Mutating a minibinder against a RelA/SpoT domain-containing protein

The target was a RelA/SpoT domain-containing protein from Bacillota.

Target sequence: MNDIAKSLGSEMYGLEFSVKTASSVEDKIARKKKVGYTEKEAIESMGDIVRYTQLCSHDKIAGNTIKTIELLTKKGYDVIEVDNKYLDPNSDYKGVHINAVSPEGQKFELQIHSKESMEVKDKIHPMYEEARNVKTSENRSIELKKKMKEISSALPQPKGIESVKNFKKG

Starting binder sequence: MSFEEFLSSFISSALLRIAEKAFPLAEILAEFGDNVEIELIEEDDDELQFEMKVTDPDDPDDPIYIIITVRL

Predicted structure:
């Protein structure tokens, strides 16, 4: 039952979390069935969106992005977009996003961050949400966007980040 | 089959489906190192969040963390 979690670094403690997770998954299935899902539909809807964030030291972001793309390609994944926000001097957000498709057709998004870039992202996120809210005045929205840009501009460029080129299929 | 066997089969099947979607890419990313530690770090009604710590023996003081978020 828990072979994947056990094979990745088993502990008796980790097994206890797997049992708790299974109970939570069953509770979610029951709630989905109450709103009209069949059992099969409820099971298949879970994990249809999976997001990945790699956290590494700031000056490894460029190299780890390149290595990640190489590993995905080697395993038969189709890398359909690389969005390097560090190349956009006007971006309020700094990060590297990779969109890819597995050989089985599963779509996913991987973000590559450092502790520093994640702290910036977490700090500006509520400002971004307030700025786009229809109740927020135009003057407040402008103020928030200015603050977000100030915060993001303090984040240094990762070493070698210019080598990570934007890419989009199609 | 017993009621307990039925429940275990059901829970195991759903958990296996989630694992099949979530961990193949995580196994690829584990190639950044030799030692992998994984734990559940967040659980609520709408998502699970796991953290993988991947340690490269050539750079043991600079591990990579992979946060895996699965929508339920």
């Amino acid at each position: 039952m828990n072979d994947i979690a056990k094979s990745l670094g088993s502990e008796m403690y980790g097994l206890e979390f797997s049992v708790k997770t299974a109970s939570s998954v069953e509770d979610k299935i029951a709630r989905k069935k109450k709103v009209g899902y069949t059992e099969k539909e409820a099971i298949e809807s879970m994990g249809d969106i999976v997001r990945y964030t790699q956290l590494c030291s700031h000056d490894k972001i460029a190299g780890n992005t390149i290595k990640t793309i190489e590993l995905l390609t080697k395993k038969g994944y189709d890398v359909i977009e690389v969005d390097n926000k560090y190349l956009d001097p006007n971006s309020d957000y700094k990060g590297v996003h990779i969109n890819a498709v597995s050989p089985e057709g599963q779509k996913f998004e991987l973000q590559i961050h450092s502790k520093e870039s994640m702290e910036v992202k977490d700090k500006i996120h509520p400002m971004y949400e307030e700025a786009r809210n229809v109740k927020t005045s135009e003057n407040r929205s402008i103020e928030l966007k200015k603050k977000m840009k100030e915060i993001s501009s303090a984040l240094p460029q990762p070493k070698g980040i210019e080598s990570v080129k934007n890419f989009k299929k199609g | 089959m017993s009621f307990e066997e039925f429940l275990s089969s059901f829970i195991s099947s759903a958990l296996l489906r989630i694992a099949e979607k979530a961990f193949p890419l995580a196994e690829i990313l584990a190639e950044f190192g030799d030692n992998v530690e994984i734990e559940l770090i967040e659980e609520d009604d709408d998502e699970l969040q796991f953290e993988m710590k991947v340690t490269d023996p050539d750079d043991p003081d600079d591990p990579i963390y992979i946060i895996i978020t699965v929508r339920l």

Nothing here was measured; all structures and effects on binding were computed predictions.

The first variant carried I28->V, at a binder helix position that rested against the target's L71, K75 and Y77. It scored level with the starting design, which remained the parent, the best design so far. Valine reached the same residues in a shifted pose, suggesting that a slightly smaller hydrophobic side chain could serve this patch.

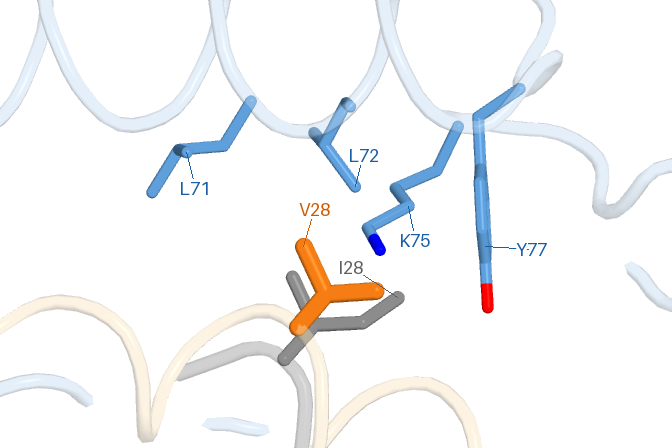
Binder I28->V, with the old side chain in gray, the new one in orange, and target L71, L72, K75 and Y77 in blue. Throughout, dashed lines are the polar contacts of just the one model drawn; the description keeps to bonds found in a majority of the models.

Next came A14->Y, R17->E, I66->R and R71->L together. Binder A14 and R17 touched target I43, and R17 formed a salt bridge with target E44. Binder I66 grazed the target's Y52 to Q54, while R71 made backbone hydrogen bonds to target G47 and I49. The variant scored far below the parent and could not be placed reliably on the target. Repulsion between the new glutamate and target E44 may have contributed, but no single mutation could be blamed.

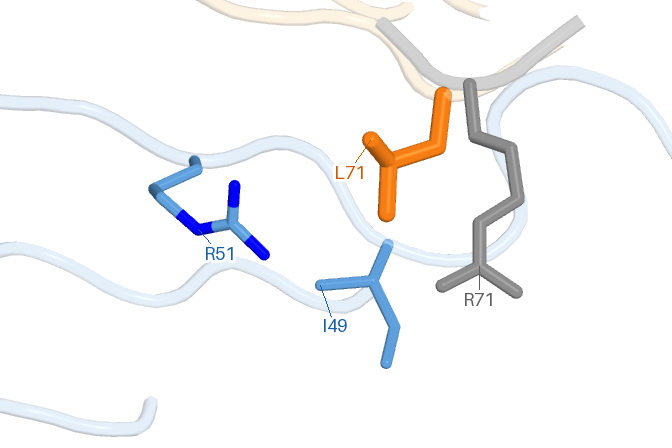
Binder R71->L beside target I49 and R51.

D46->Q and I67->W changed a loop residue salt-bridged to target K28 and a strand residue whose backbone paired with target T53. The score was essentially unchanged. Glutamine lost the bridge, while tryptophan kept the pairing and lay against target T53 and L55. The effects may have cancelled, or both may have been small.

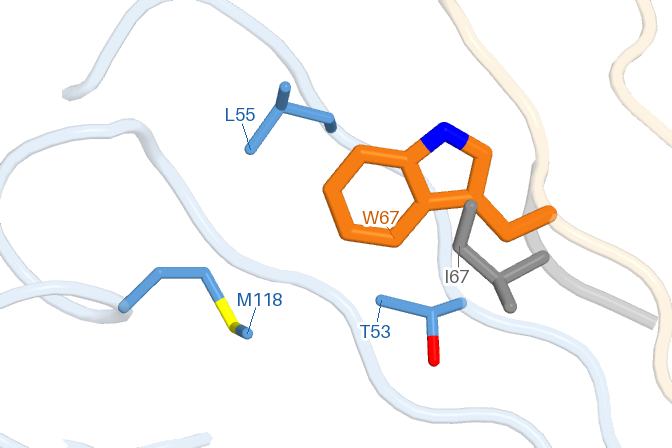
Binder I67->W with target T53, L55 and M118.

K21->W replaced a helix lysine that touched target G47 and hydrogen-bonded to the backbone of target E44 and M46. This variant scored below the parent. The pose shifted, and tryptophan met target Q106 instead. Lysine's flexible, charged tip suits exposed backbone carbonyls, and a rigid ring probably could not take over that role.

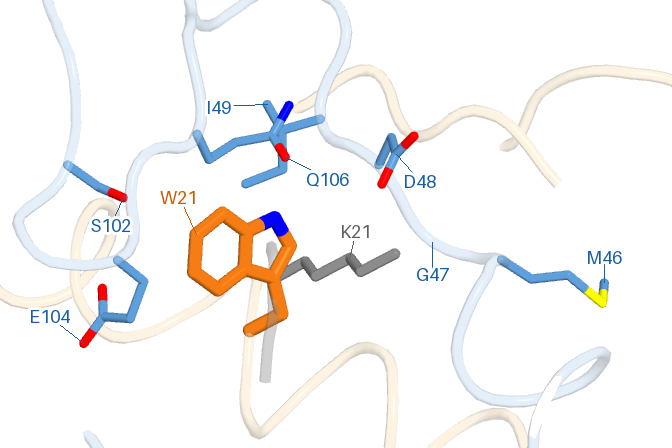
Binder K21->W near target M46, G47, D48 and Q106.

E43->R reversed the charge of a strand residue hydrogen-bonded to target S24. The result was about even with the parent. Arginine found no lasting partner, so the original hydrogen bond appeared dispensable.

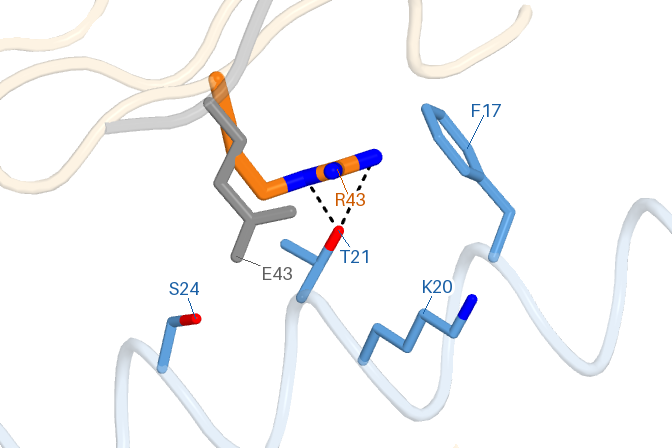
Binder E43->R with target F17, K20, T21 and S24.

K21->A was paired with V70->K, changing both the lysine that bonded to the target's backbone and a strand valine lying against target V50. The pair scored far below the parent, and no dependable pose emerged. Alanine cannot make lysine's side-chain hydrogen bonds, and a charge beside hydrophobic V50 may have added to the cost, though the two effects were not separated.

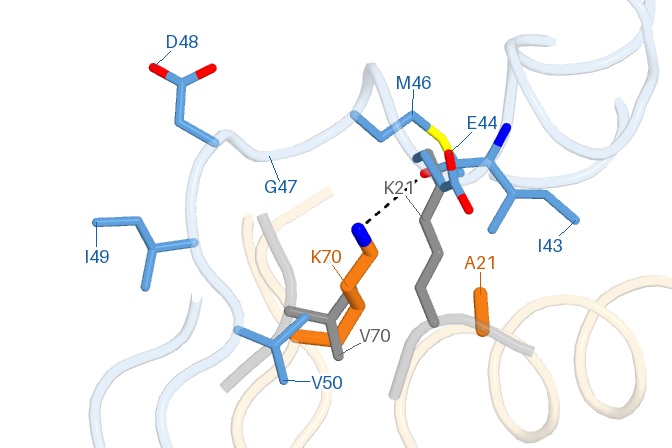
Binder K21->A and V70->K among target E44, M46, G47 and V50.

L25->R altered a helix leucine seated against the target's aromatic Y52 and F108. It came in below the parent. Arginine kept those neighbors, reached target Y77 and hydrogen-bonded to target Q106, but the binder moved and lost a backbone bond to target I49. A long, charged side chain probably fitted poorly among the rings, despite its extra contacts.

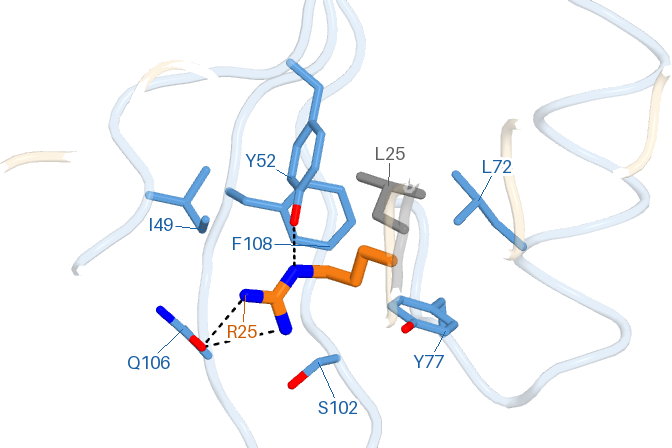
Binder L25->R with target Y52, Y77, Q106 and F108.

Another variant combined E27->D, E43->D, V70->I and R71->D. Binder E27 had no regular partner, E43 bonded to target S24, V70 touched target V50, and R71 sat near the like-charged target R51. Together they scored about the same as the parent. Binder D27 reached target I4, D43 bonded to target T21 and S24, and D71 formed a salt bridge with R51, while I70 only brushed the target. These attractive-looking polar contacts brought no net predicted gain.

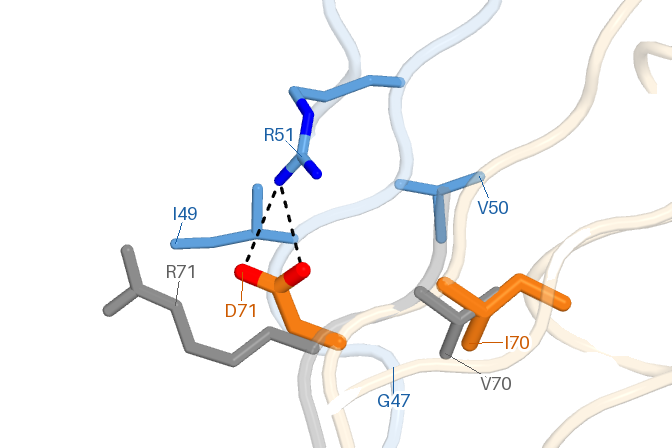
Binder R71->D and V70->I along target G47, I49, V50 and R51.

I18->V and L25->A trimmed two helix residues, the first touching target V25 and M46, the second target Y52 and F108. This variant scored above the parent and replaced it, so both mutations were carried forward. Binder V18 retained M46. Binder A25 kept both aromatic neighbors and added target Y77, including a hydrogen bond from its own backbone. Further along, binder I28 and F32 gained target L72 and T68, respectively. Less bulk may have let the helix settle closer, although neither mutation was tested alone.

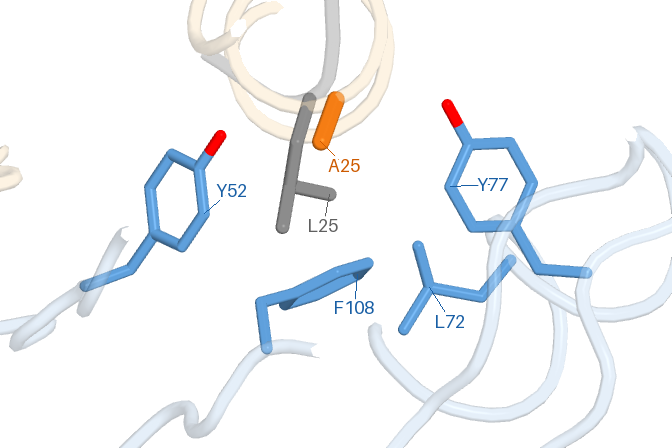
Binder L25->A facing target Y52, L72, Y77 and F108.

On the new parent, E47->D shortened a strand residue salt-bridged to target R51. The score hardly moved. Aspartate made only glancing contact with R51, implying that the bridge contributed little.

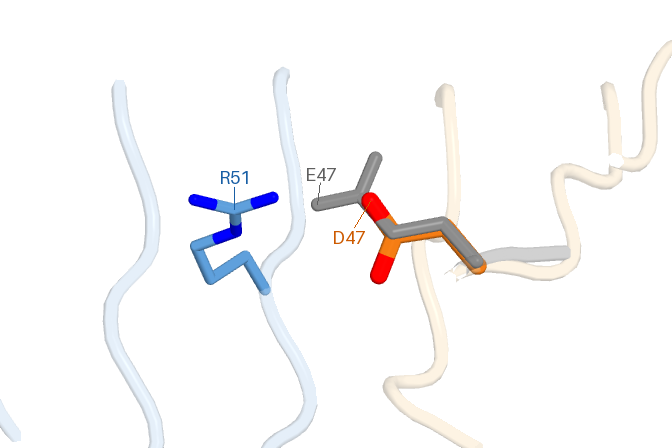
Binder E47->D beside target R51.

L40->V and I67->E changed a leucine touching target F17, S18 and T21 and the isoleucine paired with target T53. They scored on a par with the parent. Valine held only F17, and glutamate preserved the pairing. Since tryptophan had also been tolerated, binder position 67 seemed to work mainly through its backbone.

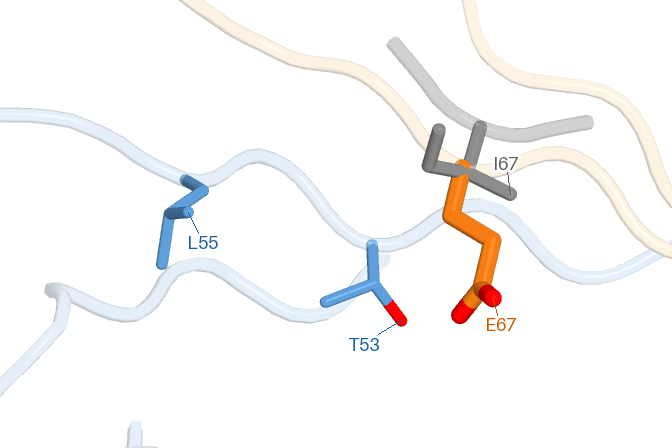
Binder I67->E with target T53 and L55.

K21->L and D62->V made two charged residues hydrophobic. In this parent, K21 bonded to the backbone of target I43, E44 and M46, while D62, in a loop, hydrogen-bonded to target S57 and formed a salt bridge with target K60. The score fell far below the parent's. In a changed pose, leucine just grazed target Y52 and valine had no stable partner. Losing polar anchors at two separate sites was a plausible cause, with each share unknown.

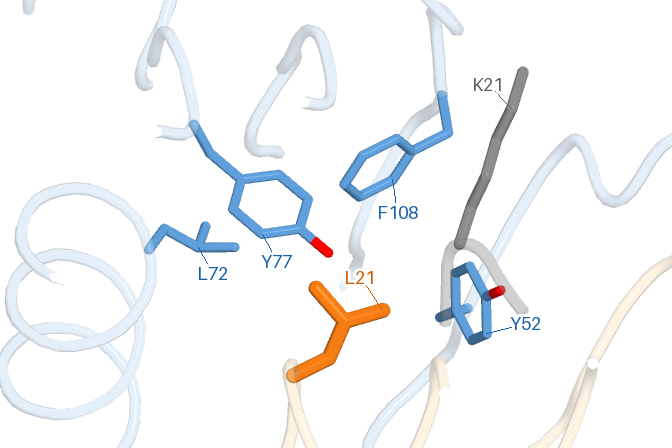
Binder K21->L, with the old binder overlaid on the new pose, near target Y52, L72, Y77 and F108.

I28->K put a charge where isoleucine now contacted target L71, L72, K75 and Y77. It scored below the parent. Lysine stayed against K75 and Y77 but lost both leucines. Given the earlier tolerance of valine, this site seemed to need a hydrophobic side chain, and the positive target K75 may also have disfavored lysine.

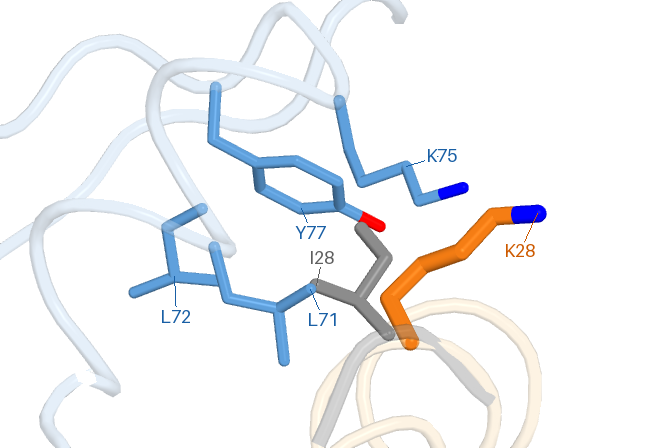
Binder I28->K against target L71, L72, K75 and Y77.

R71->S changed the strand residue that leaned on target I49 and paired with the backbone of target G47 and I49. Scoring above the parent, it became the new parent. The pose adjusted, and serine kept the pairing while adding hydrogen bonds to the backbone of target D48 and I49. Its short hydroxyl side chain was probably well placed to reinforce the strand's end. Removing positive charge seemed an incomplete explanation, since the variant containing aspartate here had gained nothing, albeit amid other mutations.

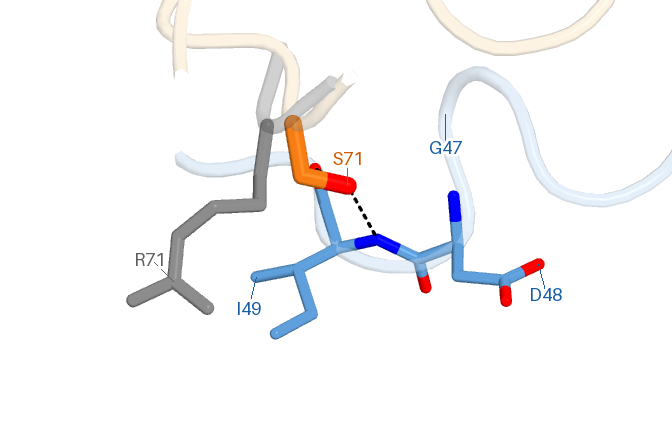
Binder R71->S with target G47, D48 and I49.

R17->A removed a helix side chain that by then touched target E44 and M46 and bonded to the E44 backbone. Variant and parent scored alike. Alanine only skimmed target I43, but binder K21 regained bonds to the E44 and M46 backbone and formed a salt bridge with target D48, perhaps compensating.

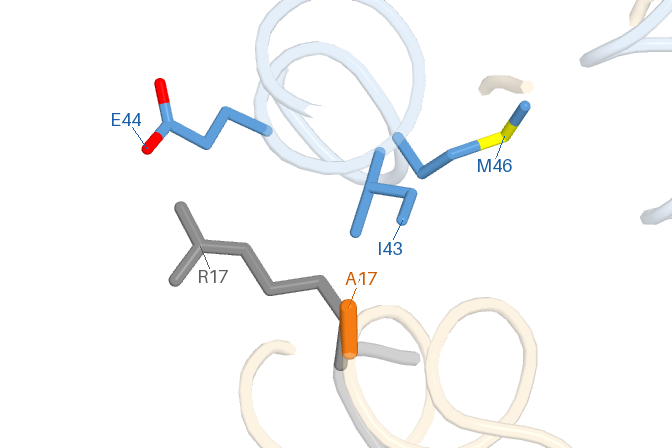
Binder R17->A near target I43, E44 and M46.

D45->E lengthened a loop residue that formed a salt bridge with target R31 and bonded through its backbone to target K28. The score held steady. Glutamate kept the bridge and moved its backbone bond to R31, so the loop apparently accommodated either acid.

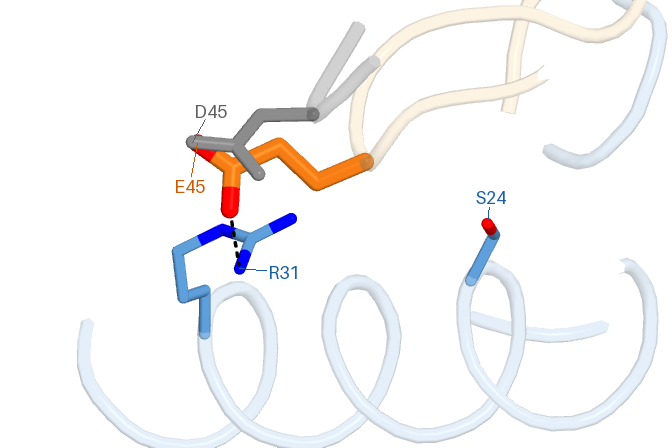
Binder D45->E with target S24 and R31.

I11->M, L15->Q, E43->D and D56->S came as a group. Binder I11 touched target A22, L15 touched target T21, E43 contacted target K20 and S24, and D56 had no consistent partner. The group scored above the parent, and all four were kept. In a shifted pose, Q15 lay against target S23 and V25, D43 made side-chain and backbone hydrogen bonds with target S24, and binder S12 bonded to target E26. Neither M11 nor S56 held a lasting contact. A better polar fit around the start of this target helix may have helped, but no mutation could be credited alone, and E43->D had already appeared in a neutral variant.

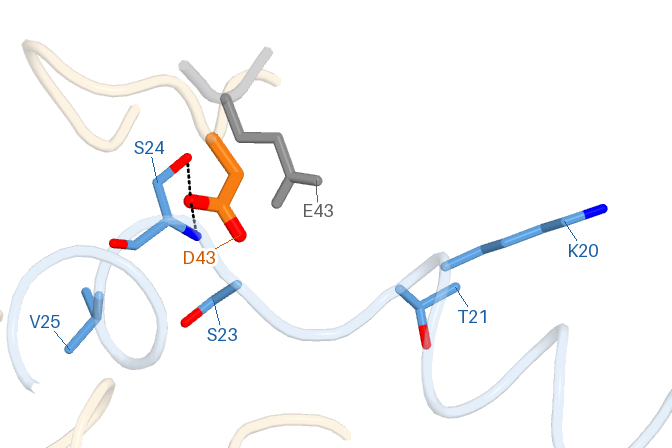
Binder E43->D among target K20, T21, S23, S24 and V25.

I68->L exchanged a strand residue resting on target Y52 for its isomer. The variant scored below the parent. Leucine still touched Y52, so the local contacts did not explain the drop. Isoleucine's branching near the backbone favors strands, which may have mattered, and binder V18 and A22 lost contact with target I43 and V50, respectively.

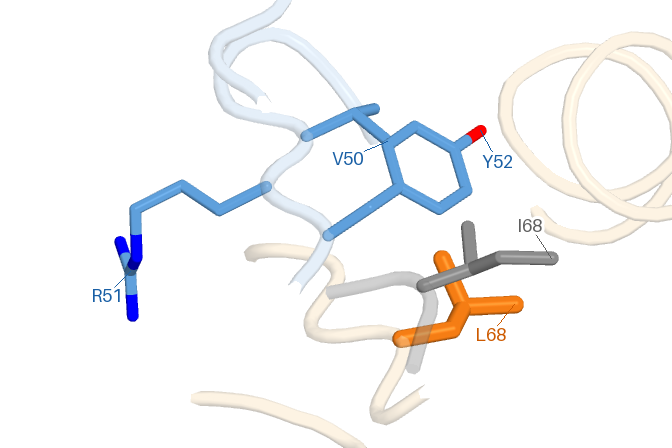
Binder I68->L beside target V50, R51 and Y52.

The best design overall carried I11->M, L15->Q, I18->V, L25->A, E43->D, D56->S and R71->S. It scored far above the starting design, with a confidently predicted interface.

Final binder sequence: MSFEEFLSSFMSSAQLRVAEKAFPAAEILAEFGDNVEIELIEDDDDELQFEMKVTSPDDPDDPIYIIITVSL

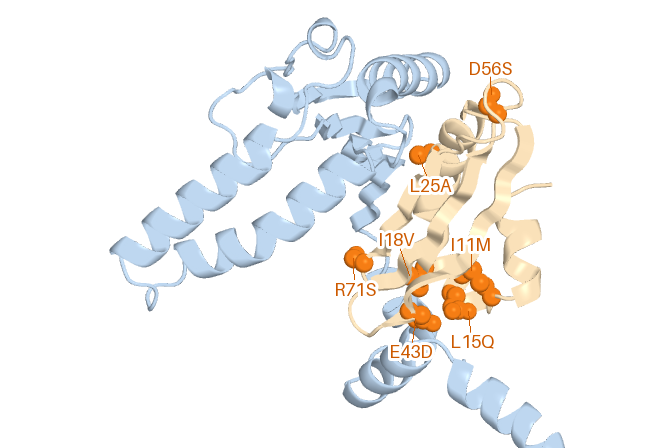
The final complex, with the target in pale blue, the binder in pale orange and side chains differing from the start as orange spheres.

The predictions favored a binder that paired a strand with the target and laid a helix alongside it. Binder positions 65, 67, 69 and 71 supplied backbone hydrogen bonds along the target from L55 to G47. Position 67 tolerated very different side chains, whereas 68 preferred isoleucine to leucine and 71 did best with a small hydroxyl group. On the helix, the favored pattern was valine at 18 together with alanine at 25, the latter facing target Y52, Y77 and F108, and hydrophobic residues at 28 and 32 against the target helix around L71. Polar support came from binder K21, from Q15 and D43 near target S23 to V25, and from acidic loop residues facing target R31 and K60.

The predictions disfavored long, positive side chains at binder positions 25 and 28, and every variant that replaced K21. Lysine at 70 and valine at 62 were also suspect, though each was tried only alongside a K21 mutation. An added salt bridge did not ensure a higher score; close helix packing and hydrogen bonds to the target's backbone appeared to be better guides to predicted binding.